Interviewer: Which surface does this nanobody cover on its target, the plasmid stabilization system protein ParE from Parapedobacter?

The target sequence is: MSLEIHYTPKAKKSLQFLHAFITEKFGKRPADKFIREAEKTILLLKEQPYLFKKSELGEHIRLGLISRYTSFLYEVTNTRIILHFFWDNRQEPFYD

The starting design is: EVQLVESGGGLVQAGGSLRLSCVASGIGANVNYMAWYRQPPGNERDWVATIIFDNSLEADSVKGRFTVSRDNAKNTLYLQMNSLEPEDTATYYCWDIKKKIWGQGTLVTVSS

A model of the two together, with the target as the first chain:
Amino acid sequence: MSLEIHYTPKAKKSLQFLHAFITEKFGKRPADKFIREAEKTILLLKEQPYLFKKSELGEHIRLGLISRYTSFLYEVTNTRIILHFFWDNRQEPFYD
Amino acid sequence: EVQLVESGGGLVQAGGSLRLSCVASGIGANVNYMAWYRQPPGNERDWVATIIFDNSLEADSVKGRFTVSRDNAKNTLYLQMNSLEPEDTATYYCWDIKKKIWGQGTLVTVSS
Repeated sequence: MSLEIHYTPKAKKSLQFLHAFITEKFGKRPADKFIREAEKTILLLKEQPYLFKKSELGEHIRLGLISRYTSFLYEVTNTRIILHFFWDNRQEPFYD
Repeated sequence: EVQLVESGGGLVQAGGSLRLSCVASGIGANVNYMAWYRQPPGNERDWVATIIFDNSLEADSVKGRFTVSRDNAKNTLYLQMNSLEPEDTATYYCWDIKKKIWGQGTLVTVSS
């Protein structure tokens, strides 16, 4: 049984911002590819909700990676995988 | 070496507001990956809120009442606490998540 994926308003907004940012810098095709990579990672979470380790970023909060340059926070409940927000970590990567 | 210093705690009546500050200082200081924790008397530290660049996440118990923000120019993290309840009484700590550095704490007491 797969958990339901739930995007918070911040998750939707931050993902849209990243798509727009990549579109402006590199064009629509790379931005659409980024979205497909994000969706693929999120589908993996439905099968392996605990794929990424718990983080010190909040109680029950896990730090996920879409790519080398994009991180996100999510949590797992009994019924849902809650995606909180996405960000570009090139300004300062969380992991050096 | 980076140091974190909290301020703004004090005694306040239930329903009141306080704004806490956390100043990061030293070579390499920034407020890019920050959190607030609190330790109620006789209890363990509880997560309150996280801010990563311009995105924030708050614990359910304080959602809608507390707002975390930052001012990069001042290397300062803020916690705006509104509609305070006696259960919010605790020592509040800022935490640099990446560097794993705690501040010394600032006491907030909410009287009924």

Designer: It covers a patch of strands, the neighbouring loops and a helix edge, where exposed hydrophobic side chains lie among charged ones. These structures and outcomes are computed, not measured, so real binding may differ. Numbering runs sequentially along each chain, without an antibody scheme, and residues are the binder's unless I assign them to the target.

Interviewer: Would Asp54→Gln be a step backward?

Designer: No, the prediction is more like standing still. Neither side chain makes a lasting target contact from this CDR2 position, which may be why removing the charge matters little. The starting sequence remains the working design.

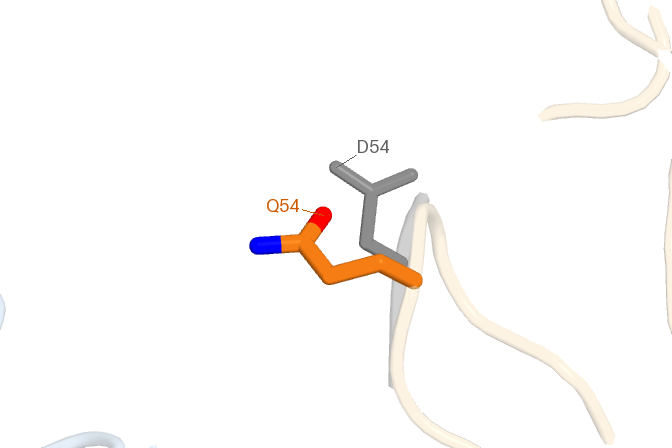
Asp54→Gln, with the old side chain gray and the new one orange; target residues, blue in these close-ups, are too distant to appear here. The close-ups each come from a single predicted structure, whose polar contacts are dashed; only those that persist from model to model count as bonds in the text.

Interviewer: How would you characterise Leu57→Gln/Ile97→Phe?

Designer: Unfavourable: predicted binding suffers. In CDR2, Leu57 rests against target Ile61 and His84, whereas polar Gln only grazes target Leu73 and His84. In CDR3, Phe97 keeps contact with target Leu57 and Phe94 but loses target Glu56. Poorer packing is a plausible cause, though neither replacement is isolated. Both are dropped.

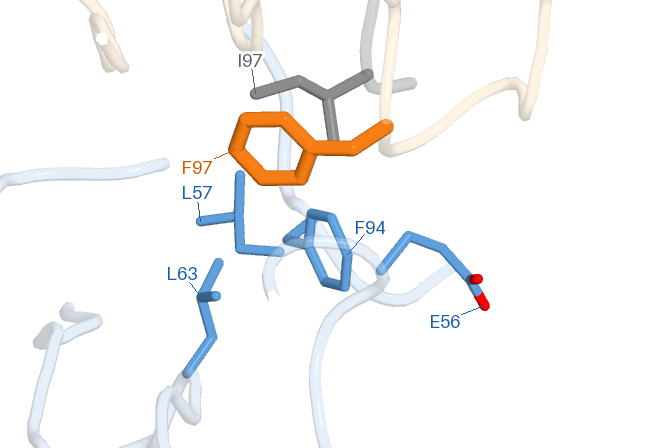
Ile97→Phe beside target Glu56, Leu57, Leu63 and Phe94.

Interviewer: What does Asn30→Ile do to complex formation?

Designer: It is predicted to favour it. This CDR1 position gives up a hydrogen bond to target Glu92, which Ile merely brushes, so the contacts don't explain the gain. Ile30 enters the working design.

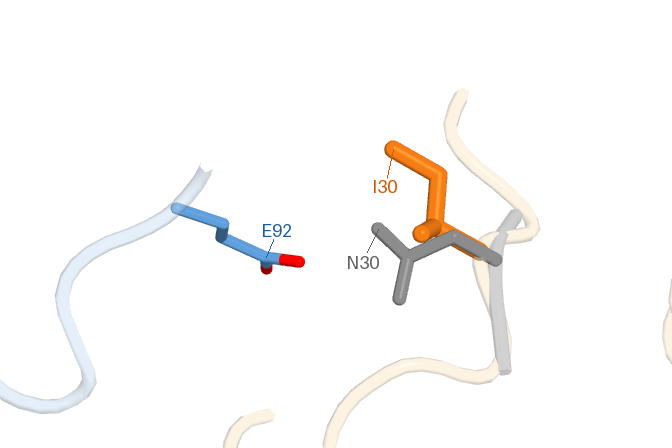
Asn30→Ile near target Glu92.

Interviewer: How does Thr50→Trp/Leu57→Ser rank against the working design?

Designer: Far below it in predicted binding. Thr50, in CDR2, touches target Leu57 and hydrogen-bonds to its backbone, while the binder's own Leu57 meets target Ile61 and His84. The variant cannot be placed reliably on the target. Trp may be too bulky, or Ser too small and polar, and neither is kept.

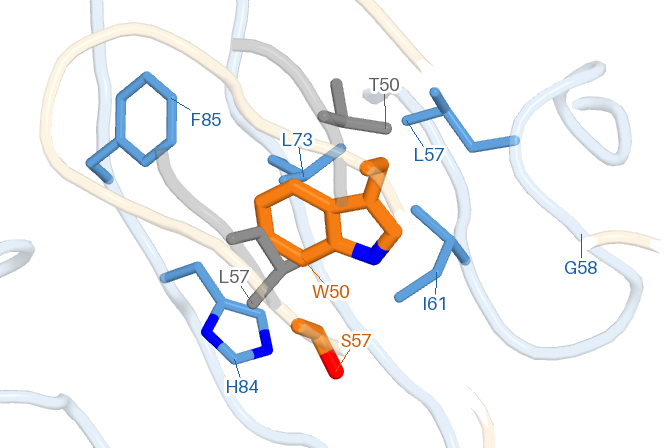
Thr50→Trp/Leu57→Ser with target Leu57, Gly58, Ile61 and His84.

Interviewer: Is Ile52→Leu/Phe53→Lys tolerated?

Designer: No, much of the predicted affinity is lost. In CDR2, Ile52 sits against target Leu57, Leu73, Phe85 and Trp87, and Phe53 against target Trp87 and Gln91. No dependable binding arrangement emerges for the variant. Altered branching and a new charge could each disturb this largely hydrophobic patch, so the original pair stays.

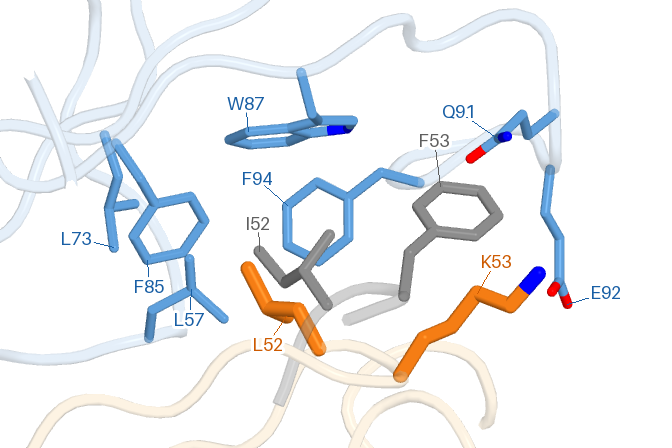
Ile52→Leu/Phe53→Lys with target Leu73, Phe85, Trp87 and Gln91.

Interviewer: Would Asn55→Phe set the binder back?

Designer: Yes, modelled binding worsens. Asn55, in CDR2, touches target Phe85, and the ring additionally reaches target Lys10, Leu73 and His84. But Tyr33 loses its contact with target Pro93 and its hydrogen bond to the backbone of target Phe94. The extra bulk seems to gain local contact at a cost elsewhere, and Asn stays.

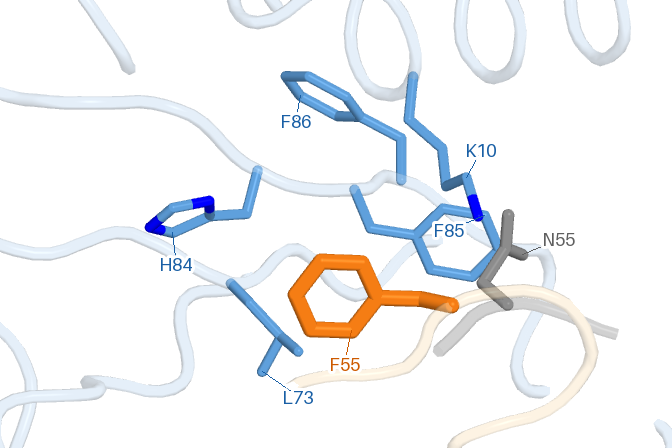
Asn55→Phe among target Lys10, Leu73, His84 and Phe85.

Interviewer: What is the effect of Asn32→Lys/Thr50→Gln?

Designer: Strongly unfavourable for predicted binding. Asn32, in CDR1, hydrogen-bonds to target Glu92, and Thr50 to the backbone of target Leu57. With both replaced, the binder's position is too uncertain to read contacts from. Longer side chains may not fit those bonds, but I cannot divide the blame. The pair is discarded.

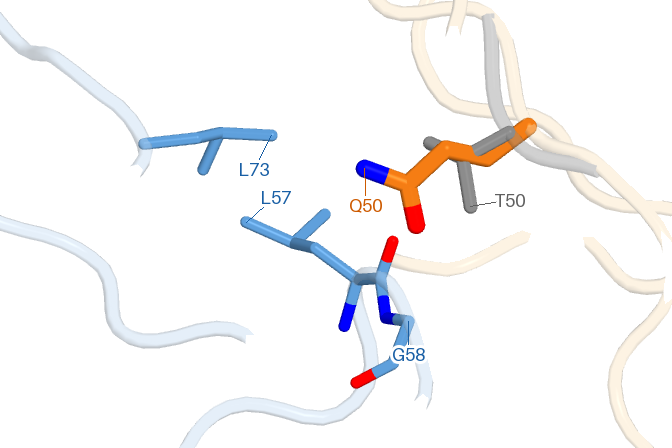
Thr50→Gln near target Leu57, Gly58 and Leu73, with the variant laid onto the earlier design's pose.

Interviewer: What do you expect of Phe53→Gly/Ser56→Thr?

Designer: Complex formation is predicted to be disfavoured. Gly loses the ring's contacts with target Trp87 and Gln91. Nearby in CDR2, Thr56 keeps the backbone hydrogen bond to target Lys10 but lacks Ser's side-chain bond. Either loss could matter, and the working design is unchanged.

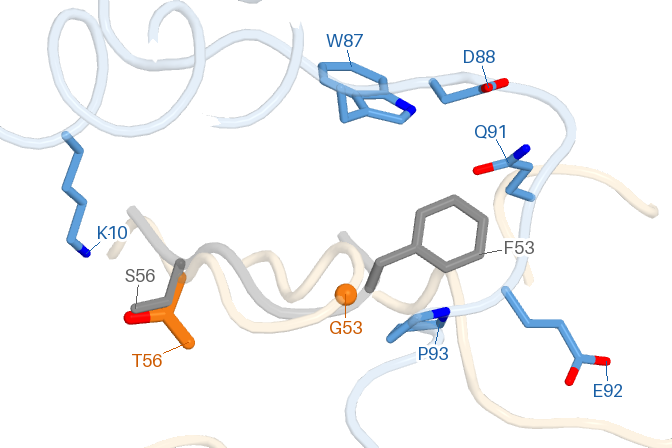
Phe53→Gly/Ser56→Thr with target Lys10, Trp87 and Gln91.

Interviewer: Where does Lys99→Arg rank?

Designer: Above the working design in predicted binding. Neither side chain holds a steady target contact from this CDR3 position. Elsewhere, framework Tyr37 and Trp47 gain hydrogen bonds to the backbone of target Glu56 and Leu57, respectively, while Tyr33 loses bonds to target Trp87 and Glu92. The benefit may be indirect. Arg99 is carried forward.

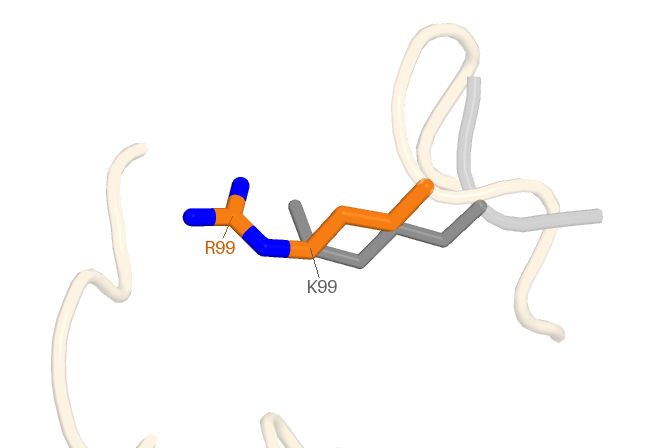
Lys99→Arg, with no target residue near enough to draw.

Interviewer: Can the binder take Asn32→Gln/Asp54→Gln without losing affinity?

Designer: No, predicted affinity falls. Gln32 touches target Glu92, as Asn now does, and position 54 still has no steady partner. Phe53 loses target Asn89, and Trp95 loses target Glu56. Since Gln54 alone was neutral earlier, I suspect the longer Gln32, although the background has changed. Neither is adopted.

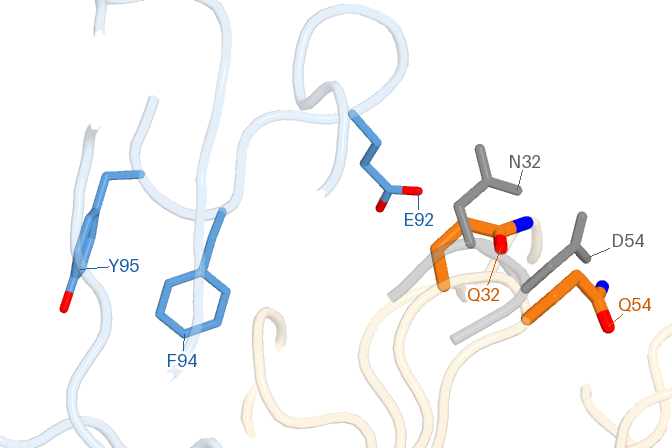
Asn32→Gln/Asp54→Gln with target Glu92, Phe94 and Tyr95.

Interviewer: Is Phe53→Gln a step backward?

Designer: Yes, binding is predicted to weaken. The ring now spans target Trp87, Asn89, Gln91 and Glu92. Gln retains only target Trp87 of these, adding a hydrogen bond to the backbone of target Asp88. That bond apparently cannot replace a broad aromatic face, so Phe stays.

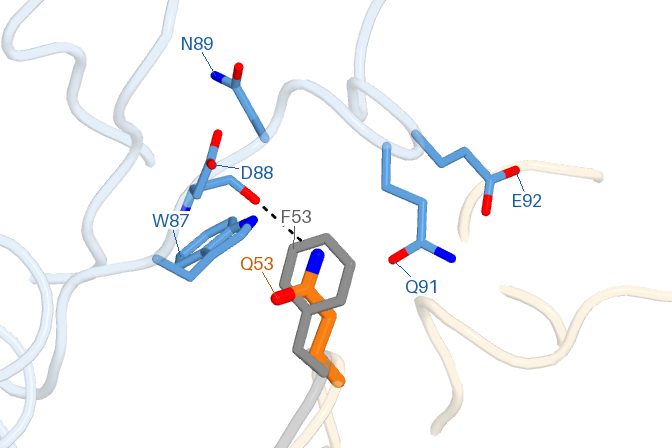
Phe53→Gln beside target Trp87, Asp88, Asn89, Gln91 and Glu92.

Interviewer: How would you describe the effect of Asp54→Gln/Ser56→Thr?

Designer: Favourable: predicted binding improves. Where Asp had no partner, Gln54 lies against target Phe17 and hydrogen-bonds to target Gln91. Thr56 preserves both backbone and side-chain bonds to target Lys10. Tyr33 and Phe53 also gain contact with target Phe94, and Asn32 bonds to the backbone of target Pro93. Neither replacement belonged to an improvement in earlier trials, so context appears to matter. The pair shares the credit and joins the working design.

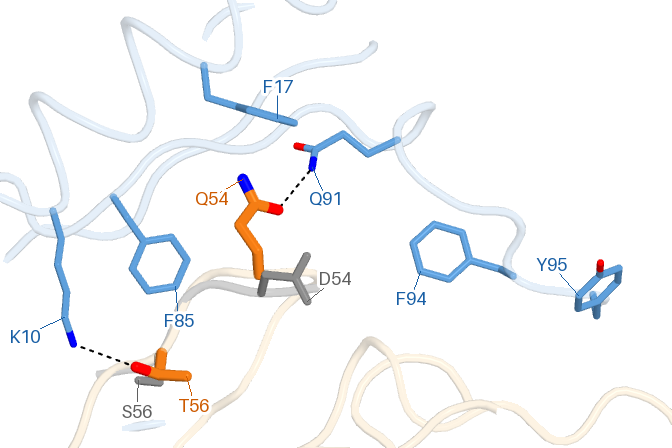
Asp54→Gln/Ser56→Thr with target Lys10, Phe17 and Gln91.

Interviewer: What is the outlook for Arg99→Ile?

Designer: Complex formation is predicted to be strongly disfavoured. In the current working design, Arg99 hydrogen-bonds to the backbone of target Phe94. Ile makes no lasting contact, and Asn32 loses its bonds to target Glu92 and Pro93. Arg's reach and hydrogen-bond donors probably help secure this loop, so it is retained.

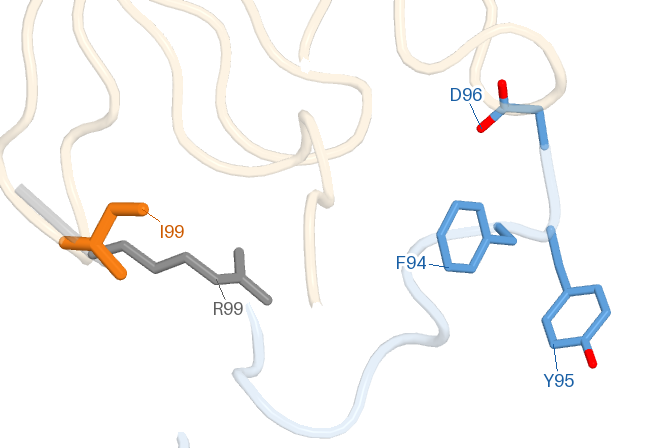
Arg99→Ile near target Phe94, Tyr95 and Asp96.

Interviewer: How does Tyr33→Met/Phe53→Trp compare with the working design?

Designer: It ranks far lower in predicted binding. Tyr33, in CDR1, and Phe53 both touch target Trp87 and Phe94. Both replacements keep target Trp87 but lose target Phe94, and Trp53 also loses target Asn89. The original rings seem better shaped for this surface, though their contributions aren't separated. Both stay.

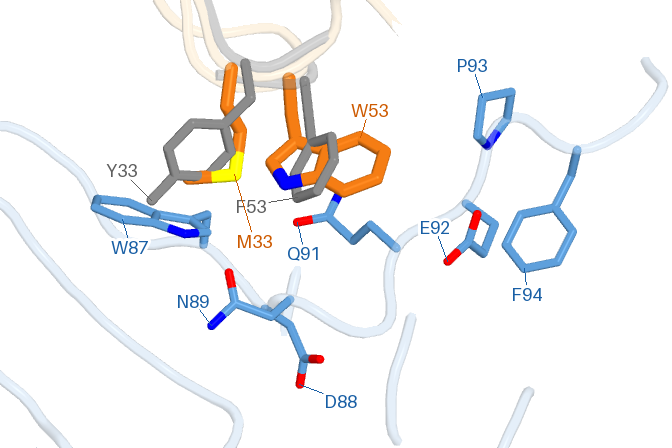
Tyr33→Met/Phe53→Trp with target Trp87, Asn89 and Phe94.

Interviewer: Is Lys98→Glu tolerated?

Designer: No, predicted affinity drops sharply. Lys98, in CDR3, lies against target Phe94, while Glu finds no steady partner. In the starting design, this Lys also forms salt bridges with target Glu92 and Asp96, so a negative charge is probably repelled here. Lys is kept.

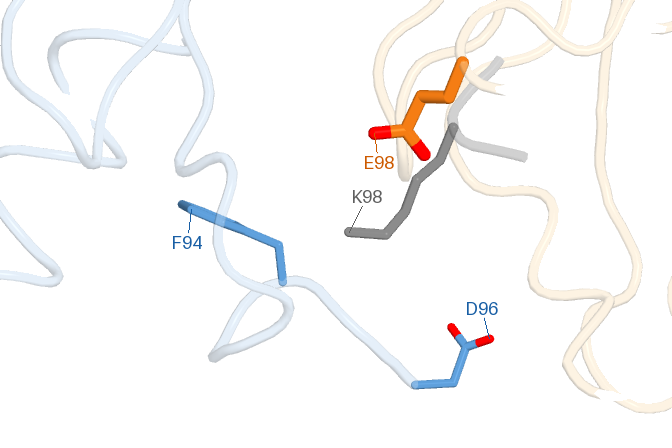
Lys98→Glu near target Phe94 and Asp96.

Interviewer: Would Thr56→Leu be a setback?

Designer: Yes, a large one in the predictions. The backbone bond to target Lys10 survives, but Leu has no hydroxyl for the side-chain bond. Asn32 again loses its bonds, and Tyr33 loses target Phe94. A small hydroxyl-bearing residue seems to suit this spot, and Thr stays.

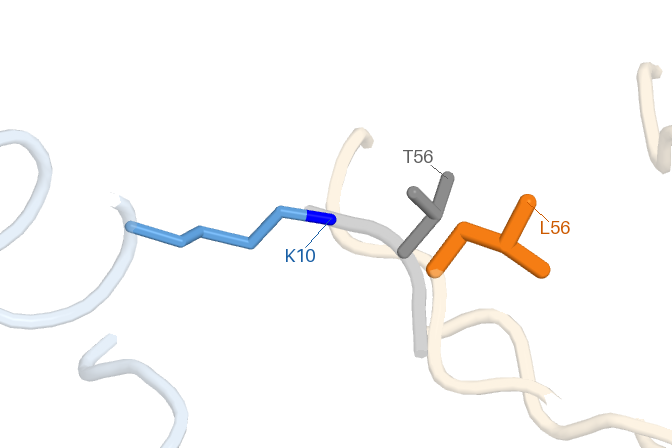
Thr56→Leu beside target Lys10.

Interviewer: Which design comes out best overall?

Designer: The one carrying Asn30→Ile/Asp54→Gln/Ser56→Thr/Lys99→Arg. Its predicted binding is far better than the starting design's, and its interface is modelled with confidence.

Its sequence is: EVQLVESGGGLVQAGGSLRLSCVASGIGAIVNYMAWYRQPPGNERDWVATIIFQNTLEADSVKGRFTVSRDNAKNTLYLQMNSLEPEDTATYYCWDIKRKIWGQGTLVTVSS

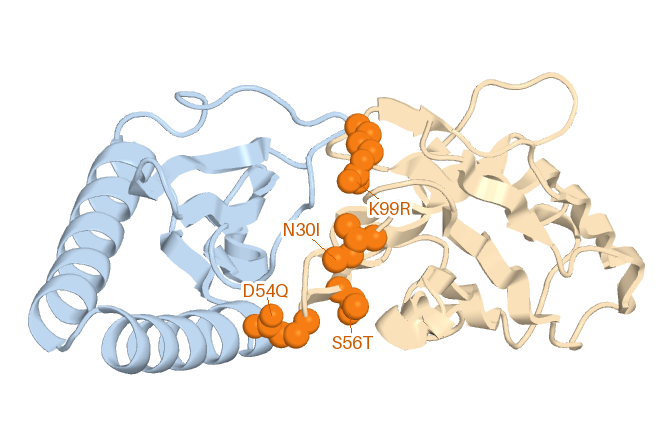
The final complex, with the target pale blue, the binder pale orange and the side chains that differ from the start as orange spheres.

Interviewer: What does this target want from a binder?

Designer: The predictions favour a hydrophobic centre, with Tyr33 and Phe53 against target Trp87 and Phe94, and Ile52 against target Phe85 and Trp87. Ile30 adds nonpolar contact with target Phe94 and Tyr95, while compact Thr50 and aliphatic Ile97 meet target Leu57.

Around that centre, they favour polar side chains of the right length: Asn32 for target Glu92 and the Pro93 backbone, Gln54 for target Gln91, and Thr56 for target Lys10. Positive Lys98 and Arg99 suit the acidic loop around target Phe94, and Lys100 pairs with target Glu56.

They disfavour trading Phe53 for Gln, a bulky ring at 55, a negative charge at 98, and aliphatic replacements at 56 or 99. Enlarging 32 or 50, or making the binder's Leu57 polar, also looks risky, though that evidence comes only from paired replacements.